Mutating a minibinder against a DUF1508 domain-containing protein

Our target comes from a DUF1508 domain-containing protein of a Deltaproteobacteria bacterium: MKVMKTNMEDRSRYRITDSHRNQTFVGELRKDRDTYAWTWKGHIDFTDGHNFEFASQRSFVTAVEAEDYLRRFACARIDNRLSTMQPNRL

We start from this 94-residue minibinder: MSKNLSYESLTFKANGFIITILLFKDGGIIPYKETDSKAEVFEPSPKASKESEKEIRKLIKEFVKRVKKIKKGDKEGLIKLMRKLTKDIDEVIQ

Modelled complex:
Amino acid sequence: MKVMKTNMEDRSRYRITDSHRNQTFVGELRKDRDTYAWTWKGHIDFTDGHNFEFASQRSFVTAVEAEDYLRRFACARIDNRLSTMQPNRL
Amino acid sequence: MSKNLSYESLTFKANGFIITILLFKDGGIIPYKETDSKAEVFEPSPKASKESEKEIRKLIKEFVKRVKKIKKGDKEGLIKLMRKLTKDIDEVIQ
């Protein structure tokens, strides 16, 4: 049996970086000390240099749910921008 | 994971805001307002049943009507409507 060592600071705040369709997004998730709810903020860096910022207003019960919805949002927003770009641009 | 989960989107412009509601196949809903460079996301309820989905669509229609009636640039009014939509959806799911 192996005990996992974790940084306790990371339990209430952490950052993710991932990509979707070659666009990078970064999110920071934070647990509010008073409400126990998770919120997130972040940005998407498009390959053409455009930067798109975002933040959740509503809070989530768990970090897992918060991260899932952050990823859903970022991916959907990337899809939206890429689908409205001119096809002959790339 | 649930990457590539199918979703529908509804986007409309009212009172100087661009508003999008994402409805995922598992019933997840993400409403947000945006400008060209940033979005403010109001996380809605989790998964909904098919019957609940019918009621949620009604709530979205009523929300759209109300957003069209608020004064242009009324940021507080829009935030209140978005929060009410989230609360009403939660009540339907519960």
């Amino acid at each position: 049996m192996k005990v996992m060592k974790t940084n306790m600071e990371d339990r209430s705040r952490y950052r993710i970086t991932d990509s979707h369709r070659n666009q990078t997004f970064v999110g920071e998730l934070r647990k509010d000390r008073d409400t126990y709810a998770w919120t997130w903020k972040g940005h998407i860096d498009f390959t053409d240099g455009h930067n798109f910022e975002f933040a959740s207003q509503r809070s989530f019960v768990t970090a897992v749910e918060a991260e899932d919805y952050l990823r859903r949002f970022a991916c959907a927003r990337i899809d939206n921008r890429l689908s409205t770009m001119q096809p002959n641009r790339l | 994971m649930s990457k590539n989960l199918s979703y529908e989107s509804l986007t409309f412009k009212a009172n100087g805001f661009i508003i999008t509601i994402l409805l995922f196949k598992d019933g997840g809903i993400i409403p947000y307002k945006e400008t060209d460079s940033k979005a403010e996301v109001f996380e809605p309820s989790p998964k909904a049943s098919k019957e609940s989905e019918k009621e949620i669509r009604k709530l979205i229609k009523e929300f759209v009507k109300r957003v069209k009636k608020i004064k242009k640039g009324d940021k507080e009014g829009l935030i209140k409507l978005m929060r009410k939509l989230t609360k009403d959806i939660d009540e339907v799911i519960q």

The site combines a target strand, H50 to S56, the loop after it, and a helix carrying Y69, R72, F73, A76 and R77. The binder's fourth strand pairs with that strand, backbone to backbone, while its other strands lay side chains against the helix.

Every structure and binding outcome here is a computer prediction, not a measurement. Each mutant is made from the best design so far, the incumbent, and compared with it.

We begin with L5V, Y7H and F24L. Owing to these mutations, the predicted complex weakens sharply. Binder Y7 normally rests on target A76 and hydrogen-bonds to D79, while binder F24 lies against target R72 and binder L5 grazes it. Smaller side chains may leave the helix poorly covered, but the mutant has no reliable pose, and we cannot apportion blame.

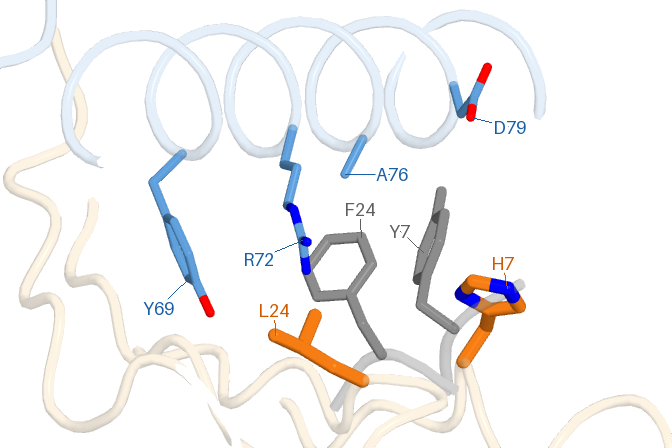
Y7H and F24L laid onto the earlier pose by target Y69, R72, A76 and D79, with old side chains gray, new ones orange and target residues blue. Dashes in these pictures mark polar contacts in a single prediction; the discussion ignores those that don't recur across predictions.

Following Y7I, S37A and F42L, we expect the target to be bound far worse than by the incumbent. No convincing pose emerges. Binder S37 holds target E53 through backbone atoms, which alanine also has, so suspicion falls more on losing the binder's rings, Y7 on target A76 and F42 on target Q57.

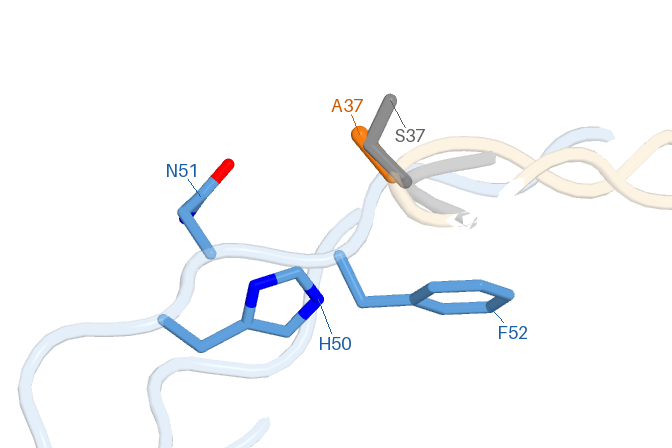
S37A near target H50, N51 and F52.

The complex with the binder bearing E43P is likely tighter than with the incumbent. This loop position trades packing against target R58 for packing against F60, and binder E40 loses its hydrogen bond to target Q57. Proline plausibly suits the aromatic ring and steadies the loop. We carry E43P forward.

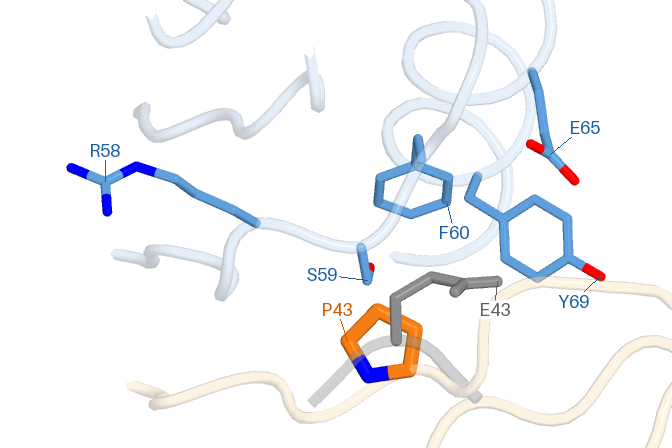
E43P with target R58, S59, F60 and Y69.

Looking at F24E, K38N and A39K, the computed binding verdict is strongly unfavorable. In the incumbent, these positions meet target R72, E53, and the F52 and F73 rings, respectively. The mutant cannot be placed with confidence. A long, charged lysine against those rings seems a poor fit, though any of the mutations could contribute.

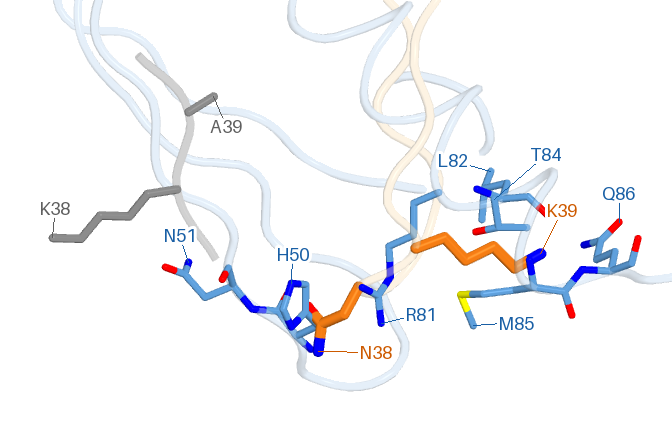
A39K and K38N laid onto the earlier pose, near target H50, N51, R81 and M85.

Against the incumbent, the Y32Q mutant loses on predicted affinity. From the binder's third strand, tyrosine spans target F73 and R77, whereas glutamine keeps only F73. Binder I30 also slips off target R72. A broad ring probably covers this stretch of helix better than a slender amide.

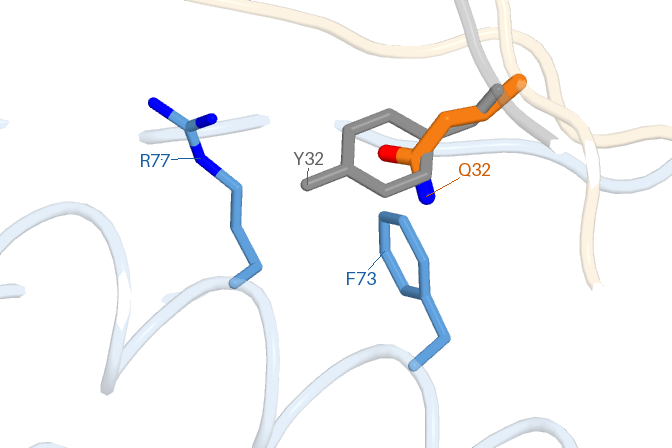
Y32Q beside target F73 and R77.

Owing to D26L, the modelled complex weakens greatly. The binder's loop aspartate forms a salt bridge with target R72, and leucine finds no lasting partner. Binder L5 and Y7 gain contacts while A39 and P43 lose some, but the simplest reading is that the negative charge matters.

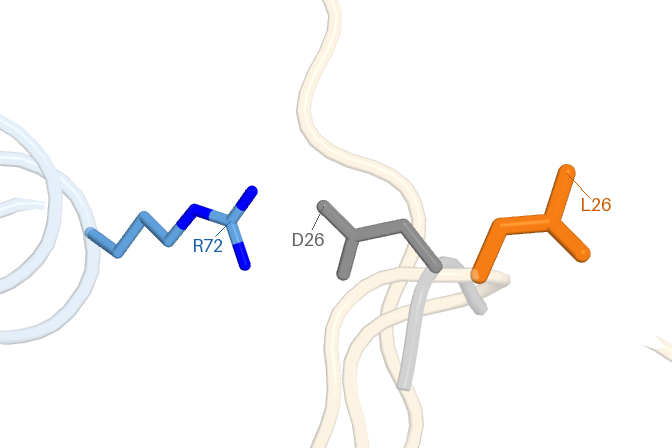
D26L beside target R72.

Following Y7S, the target is predicted to be bound worse than by the incumbent. On the binder's first strand, serine only brushes target A76 and loses the hydrogen bond to D79. Both side chains have a hydroxyl, so tyrosine's advantage presumably lies in reach and surface.

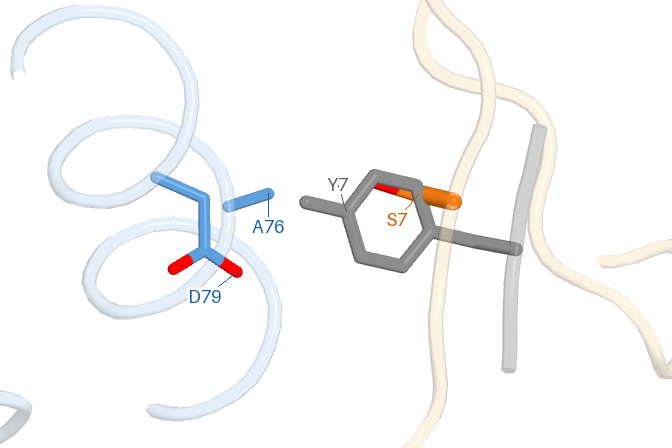
Y7S with target A76 and D79.

With F24M, the complex is likely far looser than the incumbent's. The ring, on the binder's second strand, lies against target R72, and with methionine no dependable pose appears. Being hydrophobic is apparently not enough, perhaps because arginine favors a flat aromatic face.

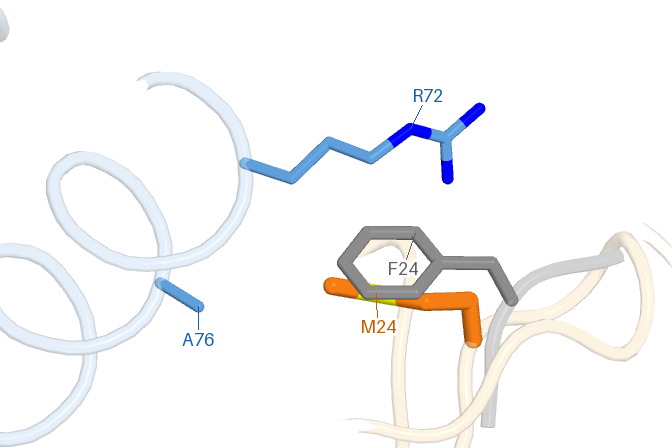
F24M near target R72 and A76.

For G28E, the predicted verdict on binding is very unfavorable. Glycine, in the binder's third strand, only skims target Y69 and R72, while glutamate both packs against Y69 and hydrogen-bonds to it. These gains do not explain the result. Possibly the binder's backbone needs glycine here.

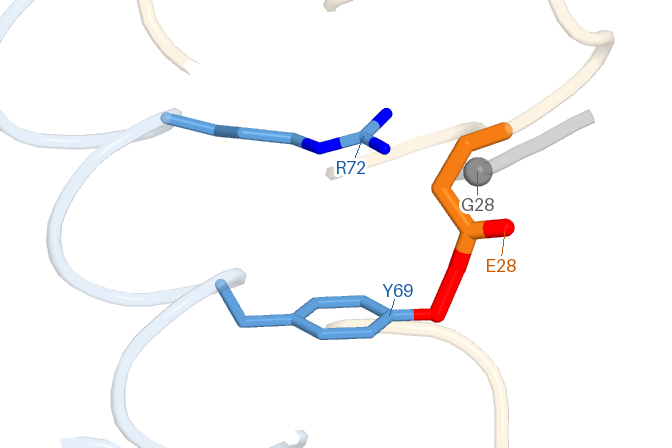
G28E with target Y69 and R72.

Against the incumbent, V41T loses heavily on computed affinity. Valine, on the binder's pairing strand, nestles against target W40, A55 and F73. Threonine keeps the backbone hydrogen bonds but drops the A55 packing, and binder P43 leaves target F60. The two side chains are similar in shape, which suggests a penalty for burying a hydroxyl among nonpolar groups.

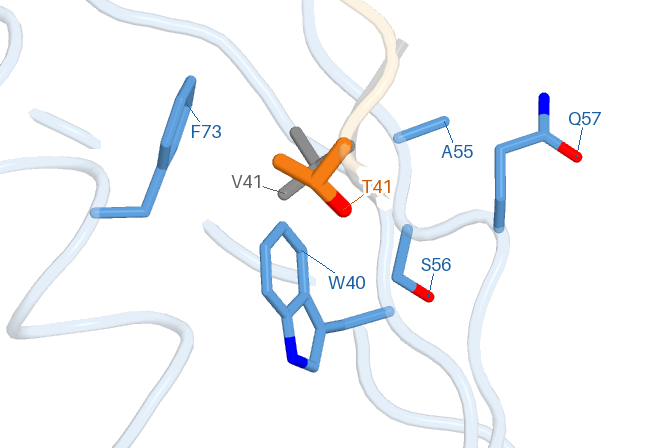
V41T among target W40, A55, Q57 and F73.

Owing to F42Y, the complex is predicted to weaken. Either ring lies against target Q57 from the binder's loop. Elsewhere, binder E34 gains packing with target F52, and binder D36 loses its backbone hydrogen bond to target H50. The local contacts leave the hydroxyl's cost unexplained.

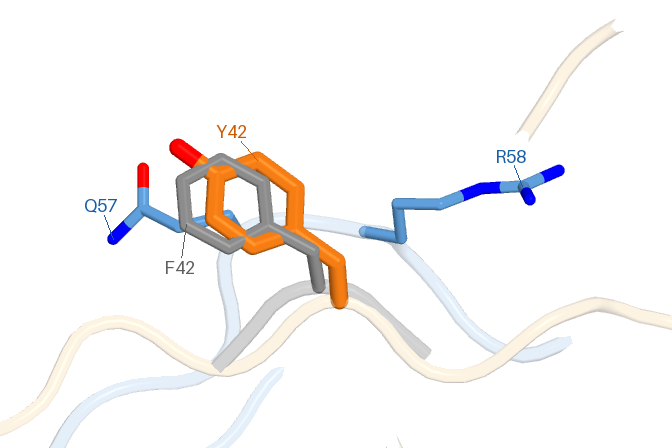
F42Y beside target Q57 and R58.

Following V41H, binding is expected to be far worse than the incumbent's. Valine's fit against target W40, A55 and F73 gives way to no trustworthy pose. Histidine is both bulkier and more polar, and together with threonine it suggests that this spot wants something compact and nonpolar.

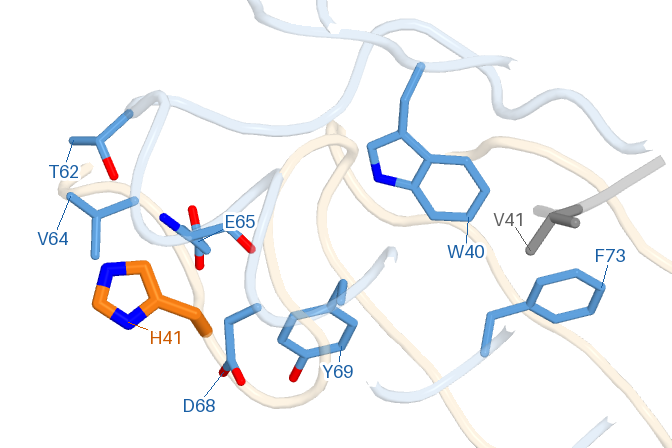
V41H laid onto the earlier pose, near target W40, E65, Y69 and F73.

The complex bearing D26E, D36H and A39V is likely much looser than the incumbent's. At stake are the salt bridge to target R72, a backbone hydrogen bond to H50, and packing against F52 and F73. The mutant's pose is uncertain. Valine may crowd those rings, but we cannot separate its effect from the others.

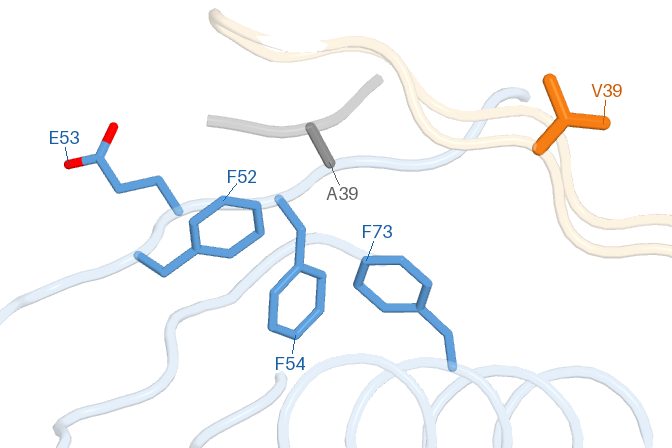
A39V laid onto the earlier pose, by target F52, E53, F54 and F73.

Looking at P44A, the modelled binding verdict is favorable. This binder loop proline has no steady partner, whereas alanine lightly touches target R58 and Y69, and binder P43 gains packing against target W40. Removing the second of two adjacent prolines may let the first settle better. P44A joins E43P in the incumbent.

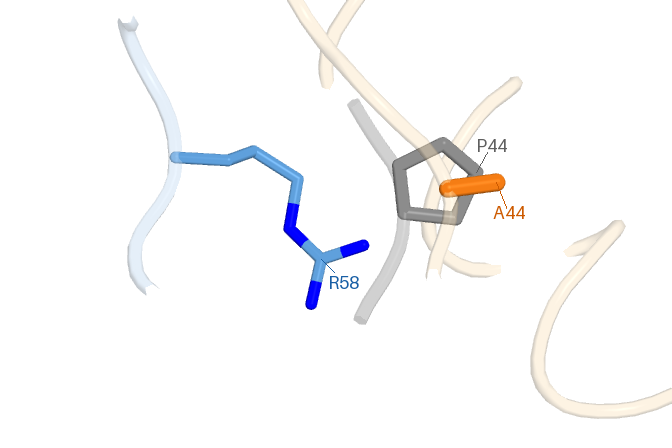
P44A near target R58.

Against that incumbent, the mutant with L5M, A44M and P46E wins on predicted affinity. Binder M44 now packs against target R58, position 5 still only grazes target R72, and position 46 gives up a faint touch on target Y69. Binder T86 gains a hydrogen bond to target R58, although binder I30 and P43 lose some packing and binder K47 comes near the like-charged target R72. Better enclosure of R58 may outweigh those costs, but no mutation is tested alone. We keep all three.

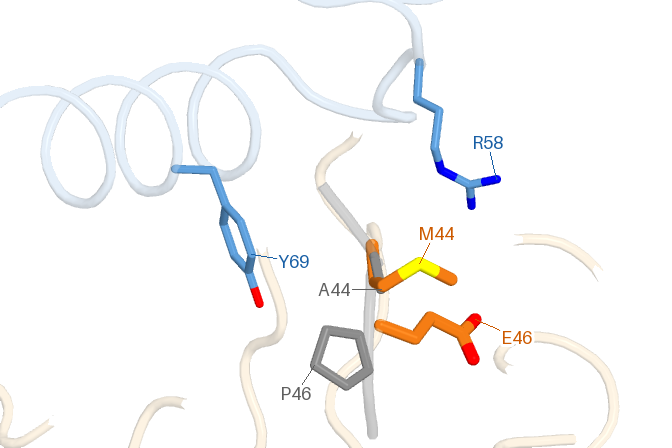
A44M and P46E with target R58 and Y69.

Owing to D90W, the computed complex weakens markedly. Aspartate, on the binder's second helix, makes a salt bridge with target R58, while tryptophan makes no stable contact. Binder M44 also lets go of that arginine. Extra packing by binder P43 apparently cannot replace the charge pair and its neighbors.

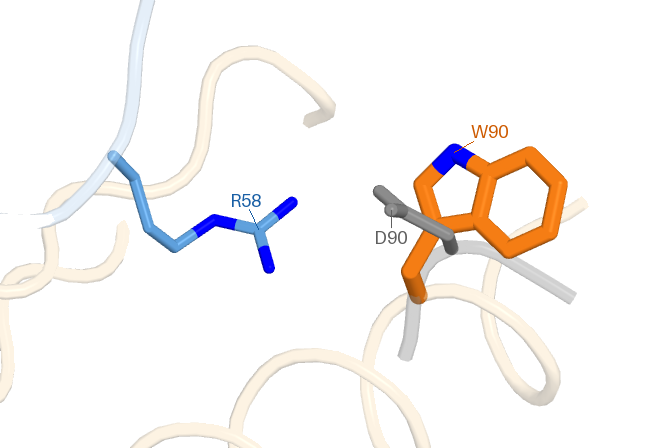
D90W near target R58.

Following A39S, we predict much poorer binding than with the incumbent. Serine preserves the strand pairing with target E53 and A55 and still meets F73, but loses F52. Binder K3 gains polar contacts, while binder P43 and R83 lose hydrogen bonds to the target loop. As at binder position 41, a hydroxyl seems unwelcome among aromatic rings.

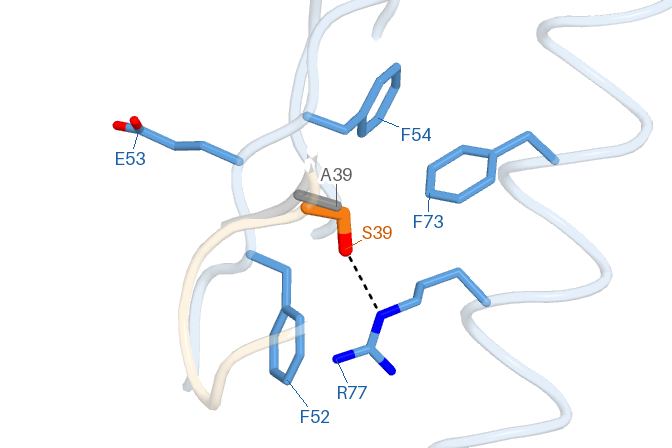
A39S among target F52, E53, F54 and F73.

With the binder bearing T86E, the complex is likely far looser than with the incumbent. Threonine, on the second helix, packs against target R58 and hydrogen-bonds to it. Glutamate scarcely touches it, and binder P43 and R83 again lose their hydrogen bonds. An opposite charge probably helps only when its geometry fits.

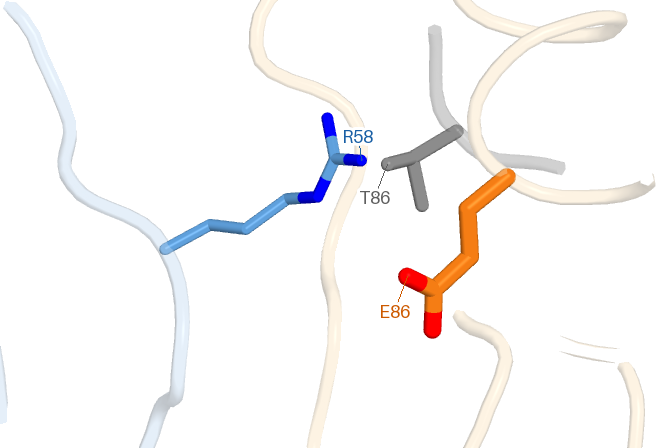
T86E beside target R58.

The best design overall therefore carries L5M, E43P, P44M and P46E, and is predicted to bind far better than the start, with a confidently modelled interface: MSKNMSYESLTFKANGFIITILLFKDGGIIPYKETDSKAEVFPMSEKASKESEKEIRKLIKEFVKRVKKIKKGDKEGLIKLMRKLTKDIDEVIQ

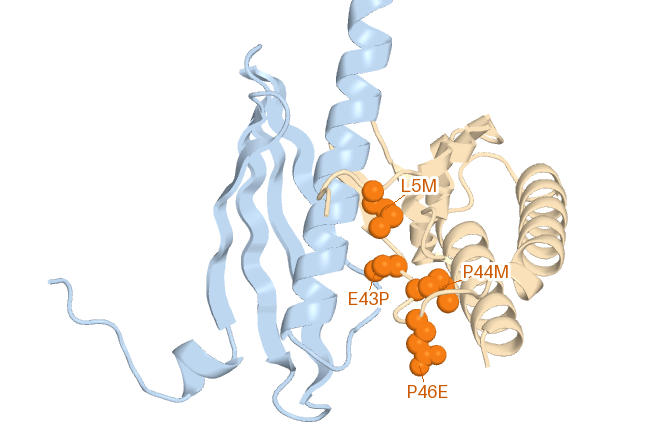
The final complex, with the target pale blue, the binder pale orange, and the side chains changed from the start as orange spheres.

So what does this target want? The predictions favor a binder strand paired with target E53 to Q57, with compact nonpolar side chains, binder A39 and V41, facing target F52, F73 and W40. Over the target helix, they favor aromatic rings at binder positions 7, 24 and 32, glycine at 28, and aspartate at 26 to meet target R72.

At the target loop, they favor binder F42 against target Q57 and binder P43 against target F60, with target R58 surrounded by binder T86, D90 and, less certainly, M44. They argue against proline at binder position 44, polar or bulky groups at 39 and 41, and trading the salt bridges at 26 and 90 for hydrophobic bulk.